Substitutions in a minibinder against an ASCH domain-containing protein

The target is an ASCH domain-containing protein, or possibly one domain of it. Its binding site combines a helix with nearby strands and loops, including the chain's C-terminal end.

Target sequence: MSTTGTGTSTSTSTSHDIDIDSLTPEGMARIPKDEFAYPGPVRDALTASILAGRKTSTACLHREFEILDERIPKAGDLRMLIDSHGQDIAILRYTSIESKRFIDVDDRHAIDEGEGYTDAAGWRKAHANFWNSTEYREEFGQDFTINDDTLVTLERFEVARLL

Starting binder, 91 residues: MSEEELEELKERLREMSPEEIAEAAREFYDEVVAEEADEADGFKARQLGDSLLFKLDEGRNVVVILEDDEAGVYGNDEELARQFQEFLLRR

The structures and outcomes below are computed, so although plausible, they have not been checked by measurement.

The binder initially faces the site with its strands. Its Leu48, Leu53, Val63 and Tyr74 cover target helix residues Thr47, Ala48, Leu51 and Ala52, while its Arg46, Lys55, Glu58 and Asn61 reach the target's terminal Leu162 and Leu163. Each candidate is made from, and compared with, the working design, meaning the best so far.

Binder loop residue Glu58 shares a backbone-to-backbone hydrogen bond with target Leu162. What does Glu58→Asp do?

Prediction: The candidate ranks lower, and Glu58 stays. Asp58 has no lasting target contact, although binder Glu70 and Tyr74 gain polar interactions with target Arg54. The shorter side chain may favor a different loop shape, displacing the backbone bond.

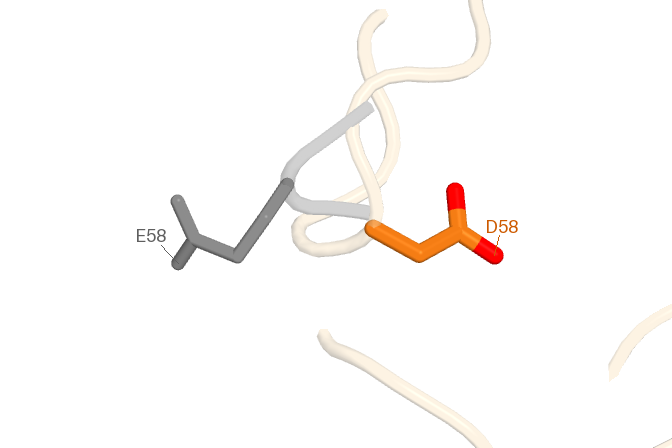
Glu58→Asp, with the old binder overlaid on the new pose, the old side chain gray and the new orange; target residues, blue in close-ups, are too distant to appear. In every panel, a dashed line is a polar contact in that particular model; the text goes by what most predictions agree on, which may be fewer bonds.

Val32, in the binder's second helix, has no consistent target contact. How does Val32→Tyr fare?

Prediction: The ranking is essentially unchanged, and Val32 stays. Tyrosine also fails to engage the target, probably because this position lies outside the interface.

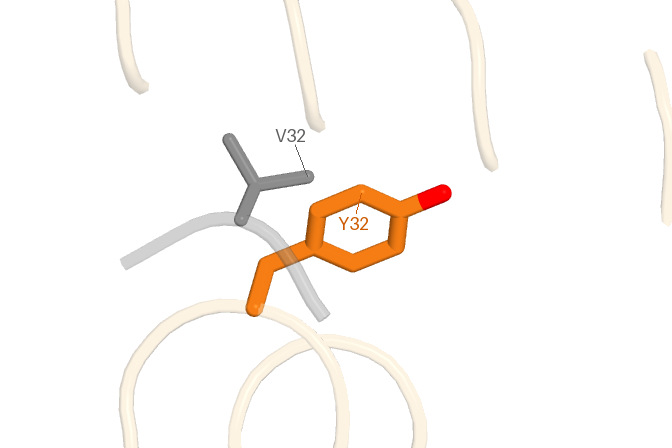
Val32→Tyr, with no target residue near enough to show.

Binder Arg46 rests against target Ile89 and hydrogen-bonds to the backbones of Asp88 and Leu163, while binder Glu58 bonds to target Leu162. What follows from Arg46→Tyr together with Glu58→Arg?

Prediction: Modelled binding is much weaker, and neither is kept. Tyr46 only grazes target Gln87, and Arg58 holds no contact. Losing hydrogen bonds at both positions is a likely cause, but their shares cannot be separated.

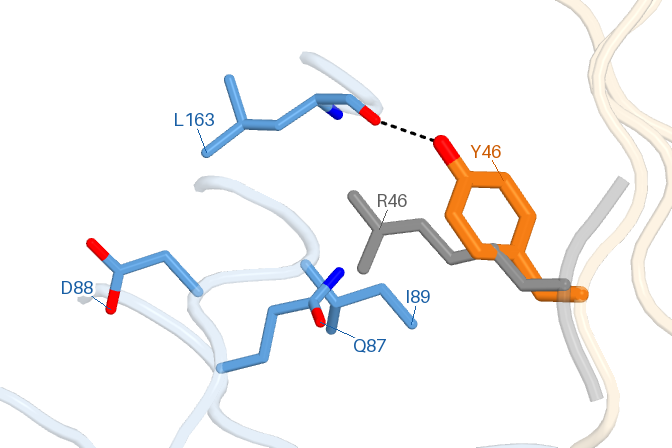
Arg46→Tyr with target Gln87, Asp88, Ile89 and Leu163.

Ala71, on the binder's fourth strand, makes no regular contact with the target. Does Ala71→Ile matter?

Prediction: It ranks about level, so alanine remains. Ile71 finds no target partner either, and a new salt bridge between binder Glu70 and target Arg54 brings no evident benefit.

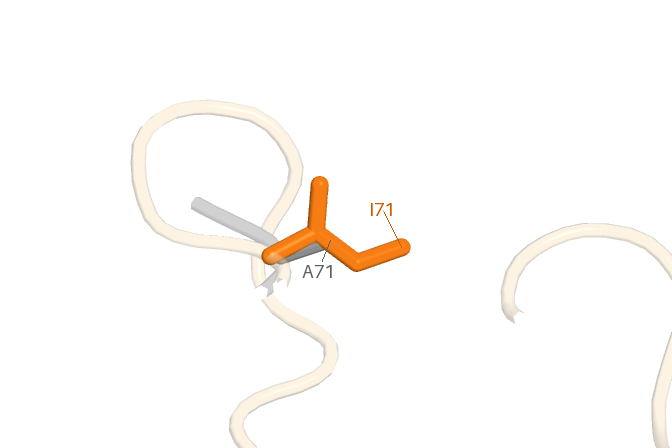
Ala71→Ile, with no target residue within drawing range.

Ile65, on the binder's third strand, lies against target Arg54. What is the effect of Ile65→Phe?

Prediction: The candidate ranks higher and becomes the working design. Phe65 keeps the Arg54 contact and adds target Ala48 and Ser49. Binder Leu48 also reaches target Ile89, and binder Leu53 shifts from target Leu51 to Leu162. The broad ring probably covers helix surface that isoleucine cannot reach.

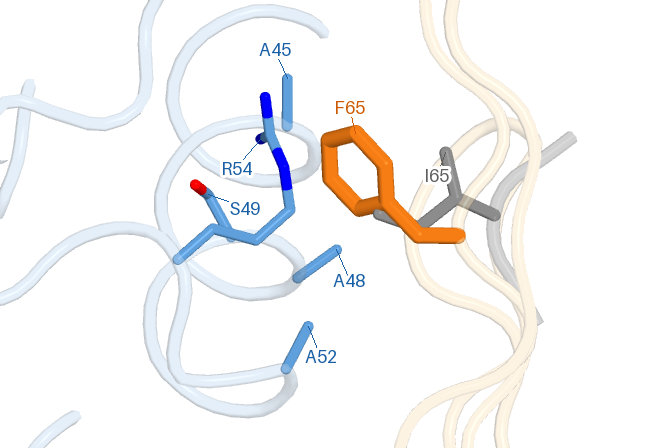
Ile65→Phe with target Ala45, Ala48, Ser49, Ala52 and Arg54.

Leu48, on the binder's first strand, now touches target Thr47, Ala48 and Ile89. How does Leu48→Pro compare?

Prediction: It ranks far lower and is discarded. The binder can no longer be placed reliably. Proline lacks a backbone NH and restricts backbone angles, so it probably distorts the strand while removing leucine's packing.

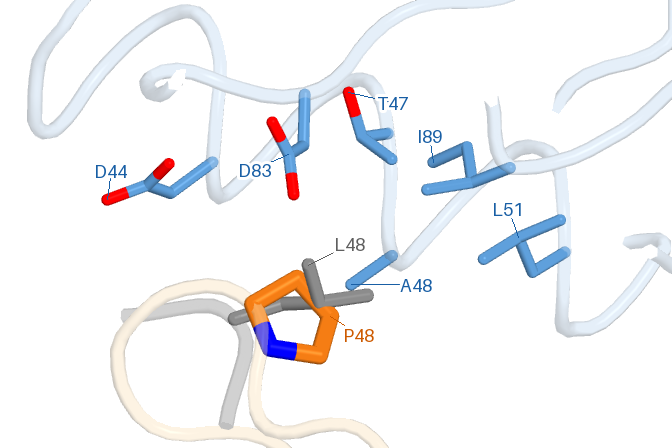
Leu48→Pro with target residues including Thr47, Ala48, Leu51 and Ile89.

Binder Leu48 meets target Thr47, Ala48 and Ile89, and binder Phe65 meets target Ala48, Ser49 and Arg54. What happens with both Leu48→Phe and Phe65→Arg?

Prediction: Expected binding is far weaker, and both are dropped. No dependable pose emerges. A ring at 48 might crowd the helix, or Arg65 might repel target Arg54, but neither substitution is tested alone.

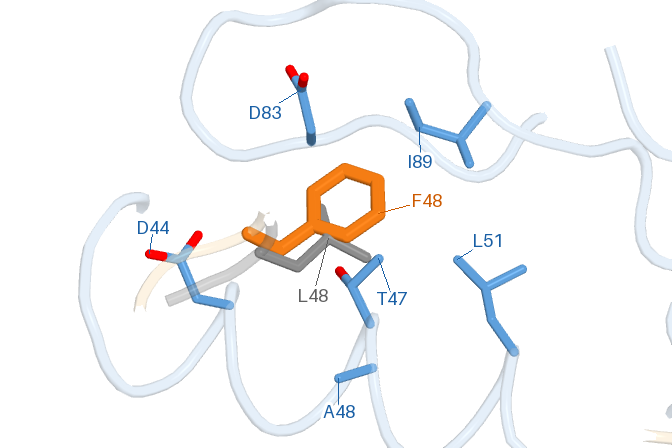
Leu48→Phe with target residues including Thr47, Ala48, Leu51 and Ile89.

In the working design, binder Arg46 simply leans on target Ile89. What does Arg46→Met change?

Prediction: The candidate ranks lower, so arginine stays. Met46 still touches Ile89, but binder Leu48 no longer does. That loss may contribute, as may removing a positive charge near target Asp83 and Asp88.

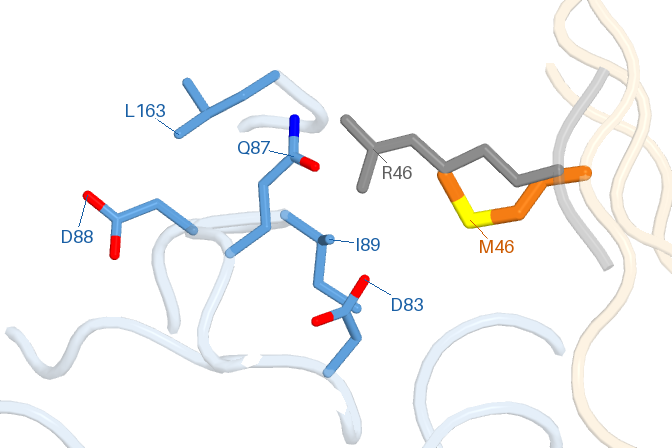
Arg46→Met with target Asp83, Gln87, Asp88, Ile89 and Leu163.

Leu53, on the binder's second strand, contacts target Leu162. Where does Leu53→Phe rank?

Prediction: It ranks lower and is set aside. Phe53 touches both target Leu51 and Leu162, and binder Asn61 gains a hydrogen bond to the Leu51 backbone, but binder Arg46 and Leu48 both lose target Ile89. The larger ring may lever the first strand away.

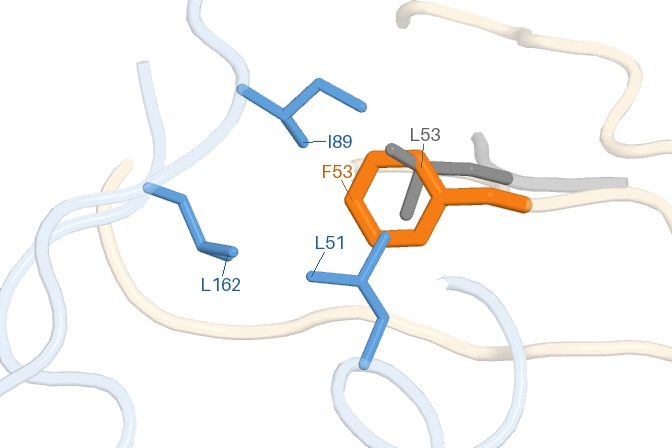
Leu53→Phe with target Leu51, Ile89 and Leu162.

With binder Leu53 still against target Leu162, what does Leu53→Pro do?

Prediction: Computed binding is much weaker, and leucine remains. The binder's position becomes uncertain. As at position 48, proline probably disrupts a strand that presents interface side chains.

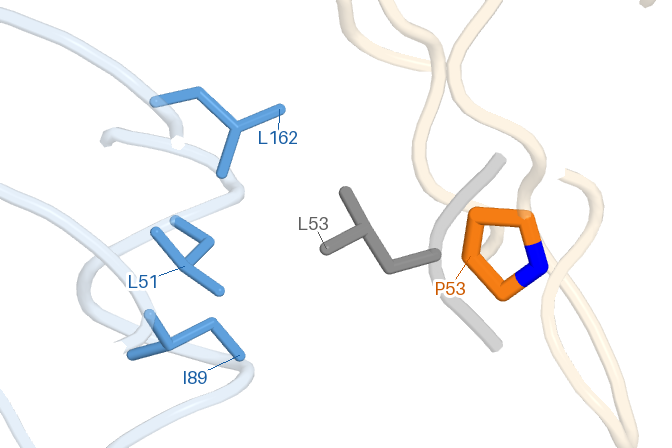
Leu53→Pro, overlaid on the earlier design's pose, with target Leu51, Ile89 and Leu162.

Asn61, on the binder's third strand, sits against target Leu162. How does Asn61→Gln fare?

Prediction: This candidate ranks lower and is not kept. Gln61 retains that contact and hydrogen-bonds to the backbone of target Leu51, which binder Leu53 also touches again. These contacts do not explain the decline.

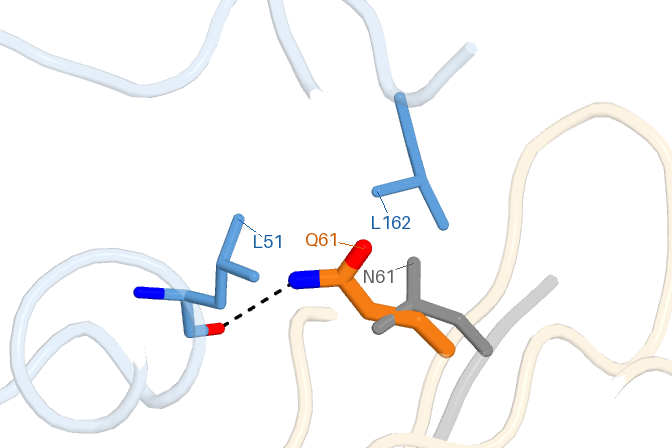
Asn61→Gln with target Leu51 and Leu162.

Binder loop residue Gly59 has no persistent target contact. What comes of Gly59→Leu?

Prediction: Modelled binding is stronger, and Leu59 joins Phe65 in the working design. Leu59 only brushes target Ala160 and Leu162, but binder Lys44 gains a hydrogen bond to the backbone of target Leu163, and binder Lys55 settles against that residue. Binder Leu53 moves from target Leu162 to Leu51, which binder Val63 releases. The benefit may be indirect, arising from a less flexible loop.

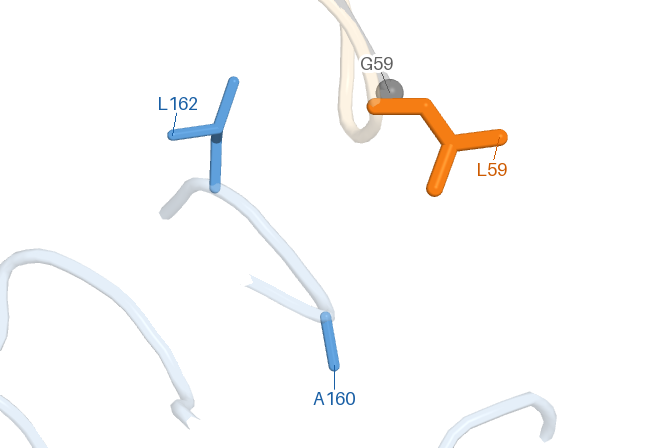
Gly59→Leu, with the old binder overlaid on the new pose, beside target Ala160 and Leu162.

Asp57, in the same binder loop, lightly touches target Leu162. What is the result of Asp57→Phe?

Prediction: It ranks far lower, and Asp57 stays. There is no trustworthy pose. So faint an original contact cannot explain this, though aspartate may support the loop's turn in a way phenylalanine cannot.

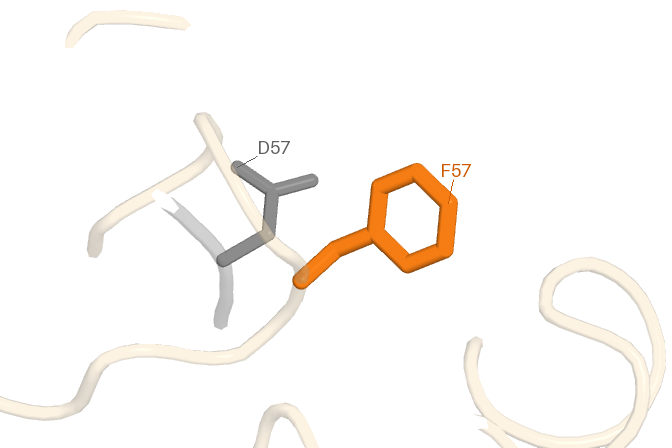
Asp57→Phe, with no target residue close enough to draw.

Binder Asn61 now hydrogen-bonds to the backbone of target Leu51 and touches Leu162. How does Asn61→Met compare?

Prediction: Expected binding is much weaker, so asparagine remains. Met61 contacts both target leucines but cannot donate the hydrogen bond. Binder Lys44 and Glu58 also lose their bonds to the target's end. These losses may contribute, although glutamine shows that the Leu51 bond alone is not enough.

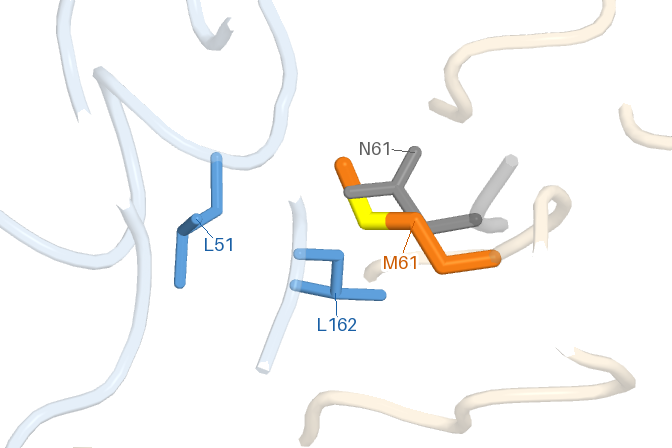
Asn61→Met with target Leu51 and Leu162.

Lys44, on the binder's first strand, hydrogen-bonds to the backbone of target Leu163. What does Lys44→Met do?

Prediction: The candidate ranks far lower, and lysine stays. Met44 merely skims Leu163, binder Arg46 takes over the bond, and binder Glu58 comes near the similarly charged target Asp21. That repulsion, or the loss of positive charge near the target's terminal carboxylate, may be responsible.

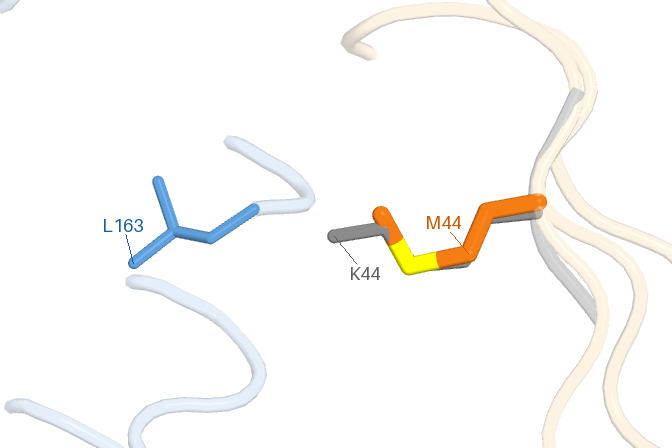
Lys44→Met with target Leu163.

Binder Asn61 bonds to target Leu51 and touches Leu162, while Glu67, on the same binder strand, touches target Ala45. What follows from Asn61→Tyr with Glu67→Asp?

Prediction: The pair ranks higher, and both enter the working design. Tyr61 keeps the Leu51 backbone bond and lies against both target leucines, while Asp67 has no stable contact. Binder Arg46 gains a salt bridge to target Asp83, and binder Leu53 and Val63 regain target Leu162 and Leu51, respectively. Binder Lys44 and Glu58 lose their hydrogen bonds to the target, so those appear dispensable here. Tyrosine plausibly combines glutamine's bonding with methionine's packing, but neither substitution can be credited alone.

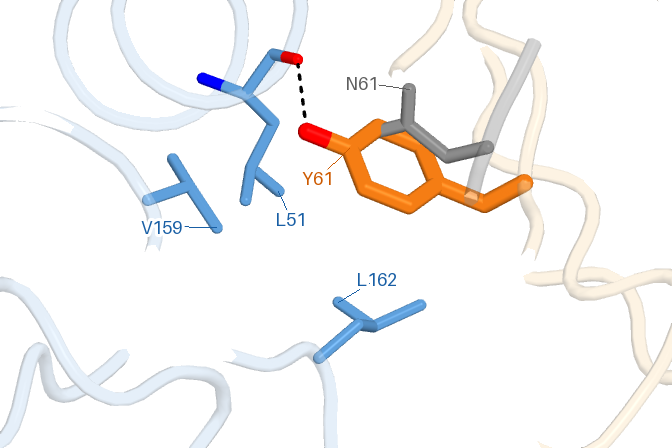
Asn61→Tyr with target Leu51, Val159 and Leu162.

The best design overall carries Gly59→Leu, Asn61→Tyr, Ile65→Phe and Glu67→Asp. It ranks far higher than the start, and its interface is predicted with confidence.

Final binder sequence: MSEEELEELKERLREMSPEEIAEAAREFYDEVVAEEADEADGFKARQLGDSLLFKLDELRYVVVFLDDDEAGVYGNDEELARQFQEFLLRR

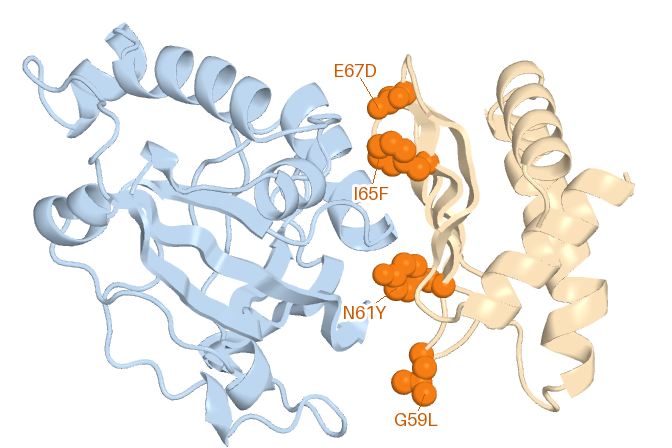
The final complex, with the target pale blue, the binder pale orange and side chains that differ from the start as orange spheres.

The predictions favor a binder whose strands lay hydrophobic side chains across the target helix and neighboring Ile89 and Leu162. Leucine suits binder positions 48 and 53, with Val63 and Tyr74, neither varied here, completing that surface. An aromatic ring at binder position 65 spans the helix and target Arg54. At binder position 61, the favored design, which also carries Asp67, has a tyrosine that both packs and hydrogen-bonds to target Leu51.

Around this core, the predictions favor positive side chains: binder Arg46 by target Asp83, and binder Lys44 near the target's end, which the unvaried Lys55 also grips. In the binder's loop they prefer leucine at 59, with Asp57 and Glu58 retained. They argue against proline in the contacting strands, phenylalanine at 53 or 57, glutamine or methionine at 61, and methionine in place of the charges at 44 and 46.